The starting design was a 118-residue nanobody set against strands and loops of maltose O-acetyltransferase from Eubacteriales.

Target sequence: MVHFDAKIGNNCRILPNVMIGSKFANGIPDAEPPVIGDNIFIGTSAVVIGRIHIGNNVIIGANSVVTRDVPENSIAVGSPAKIWKRKDI

Starting nanobody: EVQLVESGGGVVQPGRSLRLSCAASGFSSSDSYSFWVRQAPGKGLEWIGNIDINGYTQYNPSLKSLVTISRDDSTNTLYLQMNSLRAEDTAIYYCARLRVSGRIGEYWGKGTLVTVSS

Modelled complex:
Amino acid sequence: MVHFDAKIGNNCRILPNVMIGSKFANGIPDAEPPVIGDNIFIGTSAVVIGRIHIGNNVIIGANSVVTRDVPENSIAVGSPAKIWKRKDI
Amino acid sequence: EVQLVESGGGVVQPGRSLRLSCAASGFSSSDSYSFWVRQAPGKGLEWIGNIDINGYTQYNPSLKSLVTISRDDSTNTLYLQMNSLRAEDTAIYYCARLRVSGRIGEYWGKGTLVTVSS
Repeated sequence: MVHFDAKIGNNCRILPNVMIGSKFANGIPDAEPPVIGDNIFIGTSAVVIGRIHIGNNVIIGANSVVTRDVPENSIAVGSPAKIWKRKDI
Repeated sequence: EVQLVESGGGVVQPGRSLRLSCAASGFSSSDSYSFWVRQAPGKGLEWIGNIDINGYTQYNPSLKSLVTISRDDSTNTLYLQMNSLRAEDTAIYYCARLRVSGRIGEYWGKGTLVTVSS
């Protein structure tokens, strides 16, 4: 479920059935997977794909599809995900 | 401790409406996002929509005209209104909450079955 070349920071919680990987191009995965920061929570069955950066302290909701950069201290929920600022930081 | 209990499922005829409820304990609406998802037989999870900590809703575009999410903060209850039900809406419907402050966590109900059949 997680691309073995994905770079994932420290103190991350990744729940079941999460996919973190490259976009496919002509049936072949892009060689550039997501770069994911520290202190991340990724909910059940979320999908994080593409050459994107996920900042520190991001929460990704269950079943969310993240295909764009997510700034630090944010919440990304929905399919496709919309991004909100965390208020408790 | 933290508990989500769905209710309101059952067998309904096509074209009818149904409202599902999700009663929560151990949460505050001010620190969680609430979700409805469903799983049709033999399919993966399908996100229906959510309501954020401020009460703003967001929906799966393919379902947007058919569903409405609301909540009652005084009873800590989340609702899913479904209209013009079709056989393809047959699924187990789950409510879930994402706590986004303090102890971050994801919590699910056990689901309620909705069968749309003549």

With each chain numbered sequentially, without an antibody scheme, the binder's CDR1 lay on target Ile75, Val77 and Trp84, and CDR2 reached target Lys82 and Lys87. CDR3 covered target Phe41 and Ile59, while framework Trp47 rested against target Asn63, Gly78 and Ser79. All structures and binding effects were computed rather than measured, and could be mistaken.

Trial 1 combined p.Gln58Asn in CDR2 with p.Glu106Leu in CDR3. Gln58 had hydrogen-bonded to the backbone of target Val77, and Glu106 to target Thr44. Predicted binding was far worse, and no reliable pose emerged. Shortening the amide or removing the carboxylate may have broken a polar anchor.

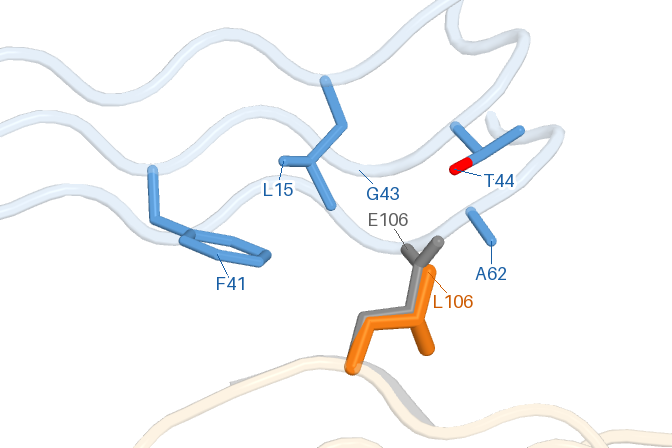
Mutation p.Glu106Leu overlaid on the earlier pose, with the old side chain gray, the new one orange, and target residues including Phe41 and Thr44 blue. Only one of the repeated predictions is pictured each time, with dashes for its possible hydrogen bonds; the text counts only contacts that most of the models share.

Trial 2 made p.Ile53Trp in CDR2, where isoleucine had only grazed target Lys87. The variant was expected to bind more avidly and became the incumbent, the best design so far. Trp53 lay against target Ile75, Val77 and Trp84, while binder Tyr33 shifted toward target Gly61 and Ala62. The broad indole probably covered the hydrophobic patch more fully.

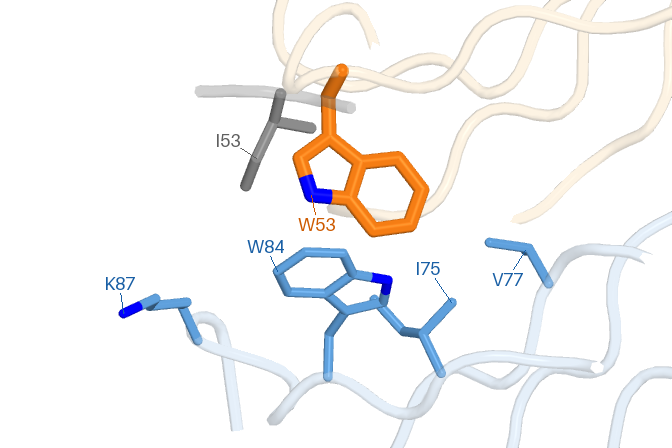
Mutation p.Ile53Trp beside target Ile75, Val77, Trp84 and Lys87.

Trial 3 paired p.Tyr33Phe in CDR1 with p.Ser101Asn in CDR3. Tyr33 had hydrogen-bonded to the backbone of target Ala62, and Ser101 had touched target Asp88. The modelled hold was firmer than the incumbent's, and both mutations were kept. Phe33 settled on target Ile75, Val77 and Trp84, while Asn101 retained the serine's contact. A ring without a hydroxyl may have suited that nonpolar patch, though neither mutation was tested alone.

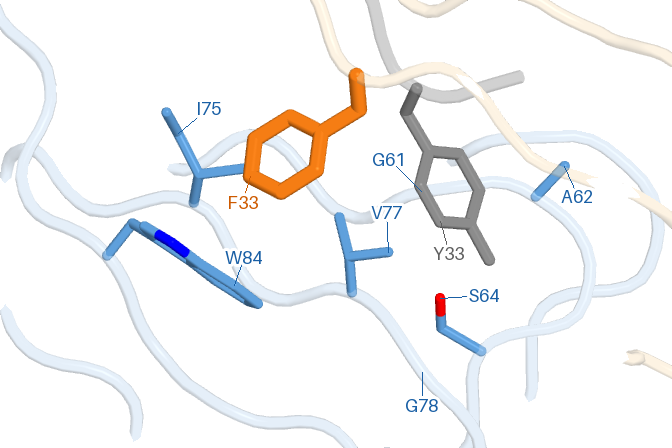
Mutation p.Tyr33Phe among target Ala62, Ile75, Val77 and Trp84.

Trial 4 replaced the ring on that patch through p.Phe33Pro. This variant was predicted to bind less tightly than the incumbent. Pro33 reached only target Val77, suggesting that the smaller residue buried too little surface.

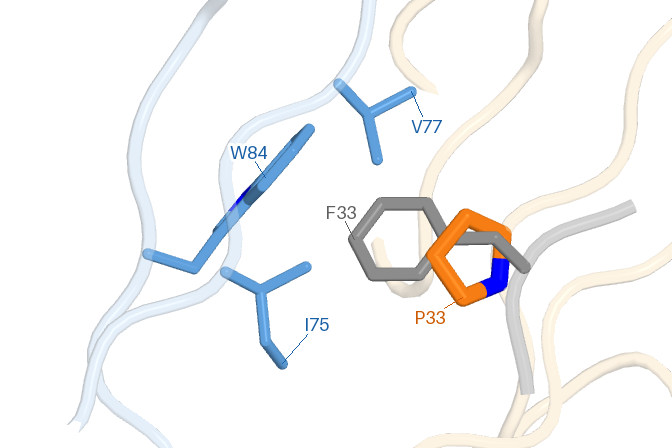
Mutation p.Phe33Pro facing target Ile75, Val77 and Trp84.

Trial 5 introduced p.Asp31Glu and p.Phe33Tyr in CDR1, where Asp31 had no steady partner and Phe33 covered the patch. Computed affinity fell sharply. Glu31 found no lasting contact, and Tyr33 touched only target Ile75. The hydroxyl may have been hard to bury, although an effect of Glu31 could not be excluded.

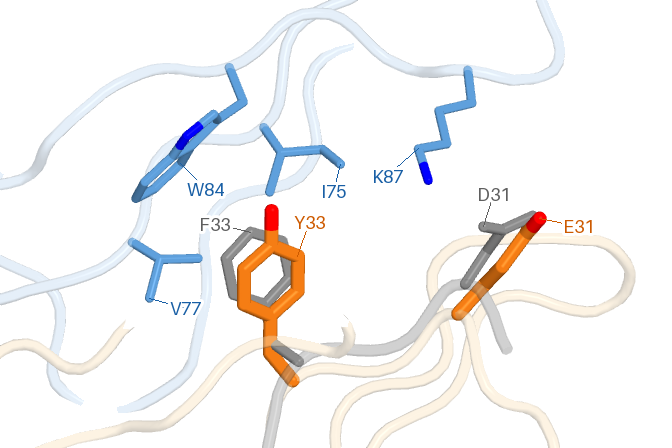
Mutations p.Phe33Tyr and p.Asp31Glu with target Ile75, Val77, Trp84 and Lys87.

Trial 6 joined p.Ile104Val and p.Glu106Ile in CDR3. Ile104 had rested on target Phe41 and Ile59, and Glu106 had hydrogen-bonded to target Thr44. The interface was predicted to bind far worse, with no dependable placement. Valine offered less nonpolar surface and isoleucine no side-chain hydrogen bonding, and either could have mattered.

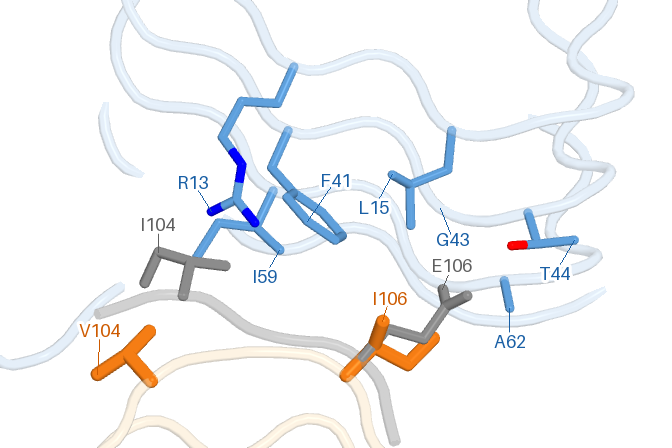
Mutations p.Ile104Val and p.Glu106Ile overlaid on the earlier pose near target Phe41, Thr44 and Ile59.

Trial 7 tested p.Asp31Gln with p.Trp53Arg. Asp31 had been unengaged, whereas Trp53 had contacted target Ile75, Trp84 and Lys87. The binder was expected to bind much less avidly, and its position became uncertain. Arginine plausibly sacrificed aromatic packing while bringing positive charge near the lysine.

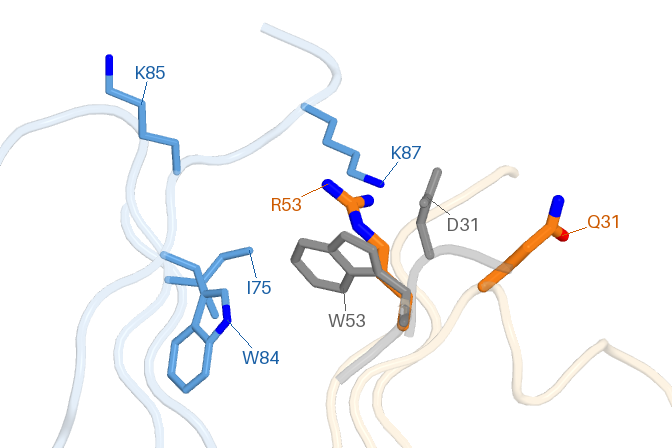
Mutations p.Trp53Arg and p.Asp31Gln overlaid on the earlier pose near target Ile75, Trp84 and Lys87.

Trial 8 made p.Leu98Arg in CDR3, where leucine had nestled against target Phe41 and Ile59. The predicted hold was far looser, and no convincing complex formed. The likely cost was burying a charge on a hydrophobic surface.

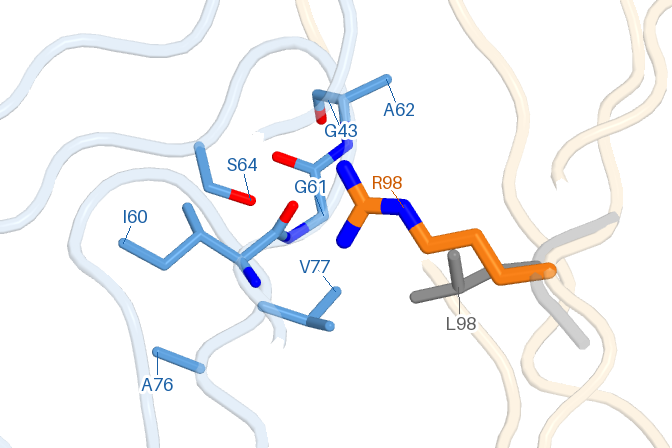
Mutation p.Leu98Arg overlaid on the earlier pose near target Gly61, Ala62 and Val77.

Trial 9 made p.Phe35Ser in CDR1, removing a ring that had leaned on target Ala62. The variant was modelled as binding less tightly than the incumbent. Ser35 made no steady contact, probably because it was too short to reach.

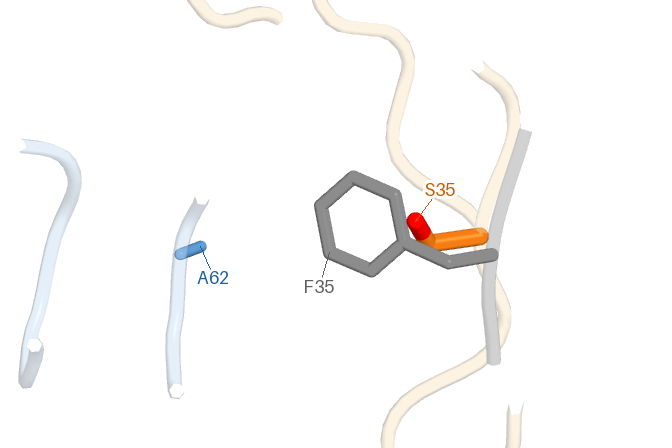
Mutation p.Phe35Ser beside target Ala62.

Trial 10 combined p.Asp52Tyr in CDR2 with p.Gly102Ser in CDR3. Asp52 had hydrogen-bonded to target Trp84, and the Gly102 backbone to target Asp88. Predicted affinity fell steeply. Tyrosine might have crowded the interface, or serine restricted the loop, but there was no trustworthy pose to show which.

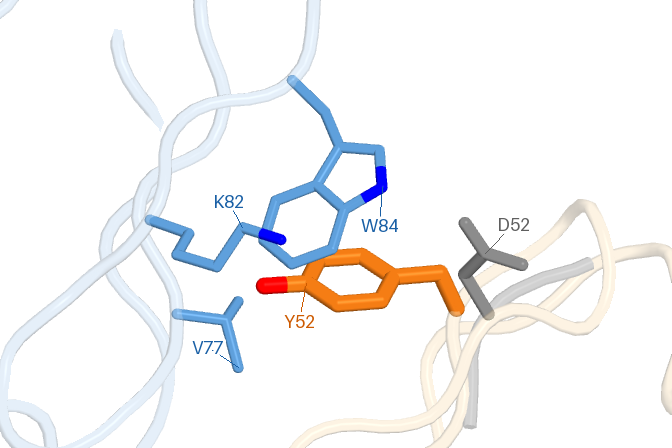
Mutation p.Asp52Tyr overlaid on the earlier pose near target Val77, Lys82 and Trp84.

Trial 11 paired p.Phe35His with p.Glu106Met, at positions that had touched target Ala62 and Thr44, respectively. Computed binding was far worse, and the docking was unresolved. Every variant lacking Glu106 had fared badly, suggesting that its hydrogen bonds mattered, although each carried a second mutation.

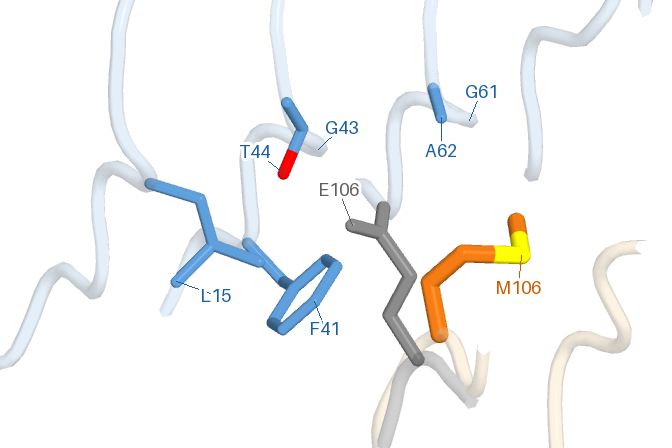
Mutation p.Glu106Met overlaid on the earlier pose near target Leu15, Phe41 and Thr44.

Trial 12 brought together p.Asp31Glu and p.Phe33Leu, changing the unengaged aspartate and the ring on the hydrophobic patch. Much less avid binding was predicted. Leu33 kept target Val77 and Trp84 but missed Ile75, binder Trp53 lost target Lys87, and Glu31 stayed unpartnered. These modest changes did not fully explain so large a drop.

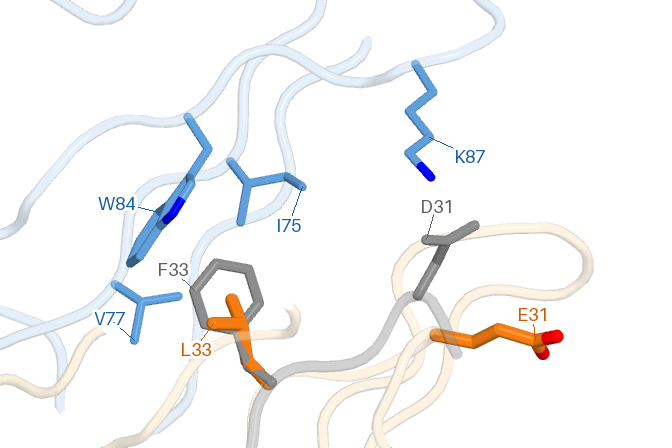
Mutations p.Phe33Leu and p.Asp31Glu with target Ile75, Val77, Trp84 and Lys87.

Trial 13 introduced p.Leu98Met and p.Asn101His. Leu98 had contacted target Phe41 and Ile59, and Asn101 target Asp88. Judged against the incumbent, the modelled hold was looser. Met98 traded target Phe41 for Gly61, and His101 merely brushed target Lys87 and Asp88. Either loss of packing could have contributed.

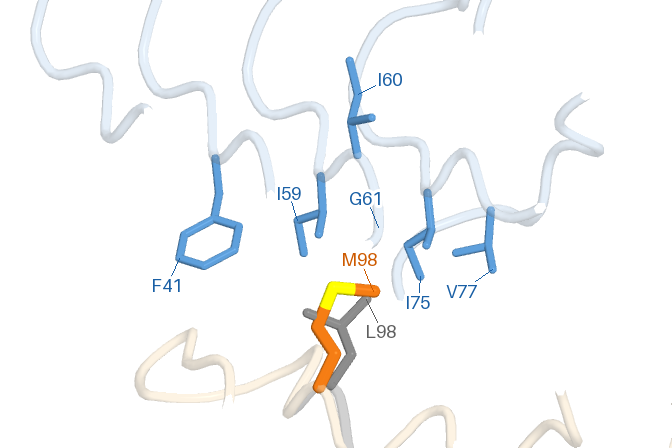
Mutation p.Leu98Met among target Phe41, Ile59 and Gly61.

Trial 14 combined p.Phe33Pro with p.Trp53Pro, replacing rings that had both touched target Ile75 and Trp84. The variant was predicted to bind more tightly and became the incumbent. Both prolines met target Trp84, and Pro33 also met Val77. Binder Asp52 gained a salt bridge to target Lys82, and binder Trp47 moved onto target Ser45 and Ala62. Since p.Phe33Pro alone had been unfavorable, its acceptability evidently depended on position 53. Two compact, rigid residues may have let the binder seat differently.

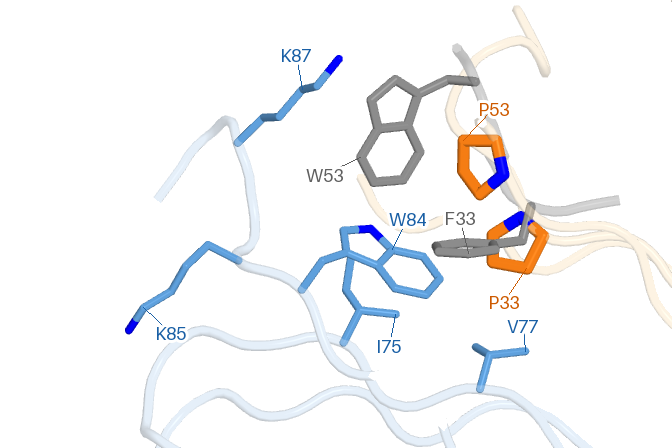
Mutations p.Phe33Pro and p.Trp53Pro facing target Ile75, Val77 and Trp84.

Trial 15 tested p.Phe35Ile with p.Val100Tyr. Phe35 had by then covered target Gly61, Ala62 and Val77, and Val100 in CDR3 had sat on target Ile59 and Ile75. Computed affinity fell far below the incumbent's, leaving no credible pose. Losing the flat ring at 35 or adding bulk at 100 may have spoiled the fit.

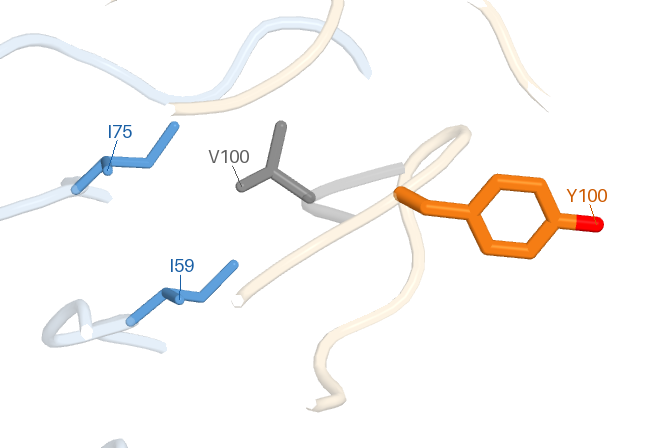
Mutation p.Val100Tyr overlaid on the earlier pose near target Ile59 and Ile75.

Trial 16 made p.Gln58Asp, where glutamine had touched target Gly78 and hydrogen-bonded to the backbone of target Pro80. The interface was predicted to bind far worse. Asp58 formed a salt bridge with target Lys82, but the backbone bond vanished, and binder Phe35 and Trp47 left target Ala62. The new charge pair apparently could not repay those losses.

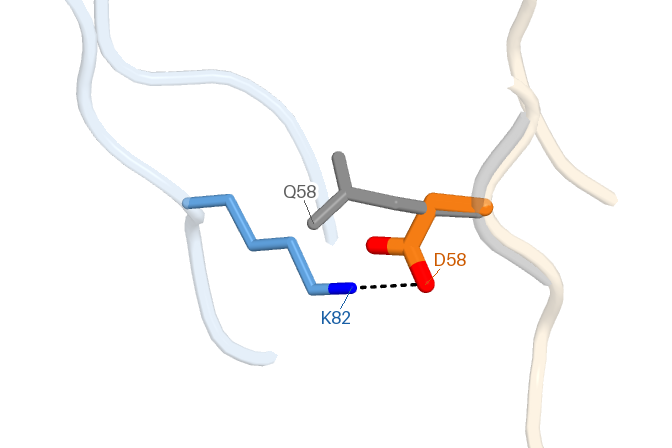
Mutation p.Gln58Asp beside target Lys82, with the old binder overlaid on the new pose.

The best design was that of trial 14, predicted to bind far better than the start and differing from it by p.Tyr33Pro, p.Ile53Pro and p.Ser101Asn.

Final nanobody: EVQLVESGGGVVQPGRSLRLSCAASGFSSSDSPSFWVRQAPGKGLEWIGNIDPNGYTQYNPSLKSLVTISRDDSTNTLYLQMNSLRAEDTAIYYCARLRVNGRIGEYWGKGTLVTVSS

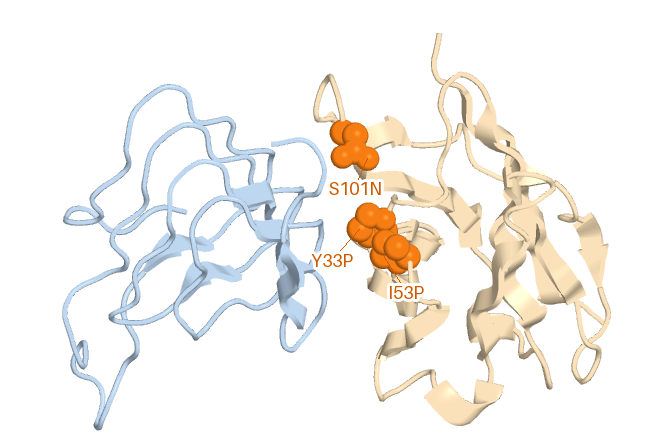
The final complex, with the target pale blue, the binder pale orange, and side chains differing from the start as orange spheres.

Overall, the predictions favored aliphatic side chains at binder positions 98, 100 and 104 over target Phe41, Ile59 and Ile75, with aromatic Phe35 and Trp47 around target Ala62. Near target Trp84, they preferred prolines at 33 and 53 together, followed by phenylalanine with tryptophan. The favored polar links ran from binder Glu106 to target Thr44, from Gln58 to the target backbone, and from Asp52 and Asp31 to target Lys82 and Lys87, respectively. The predictions argued against arginine at 98, serine at 35, aspartate at 58, and Pro33 alongside Trp53. On the weaker evidence of paired mutations, they also discouraged nonpolar replacements for Glu106, longer side chains at 31, arginine at 53, and tyrosine at 33, 52 or 100.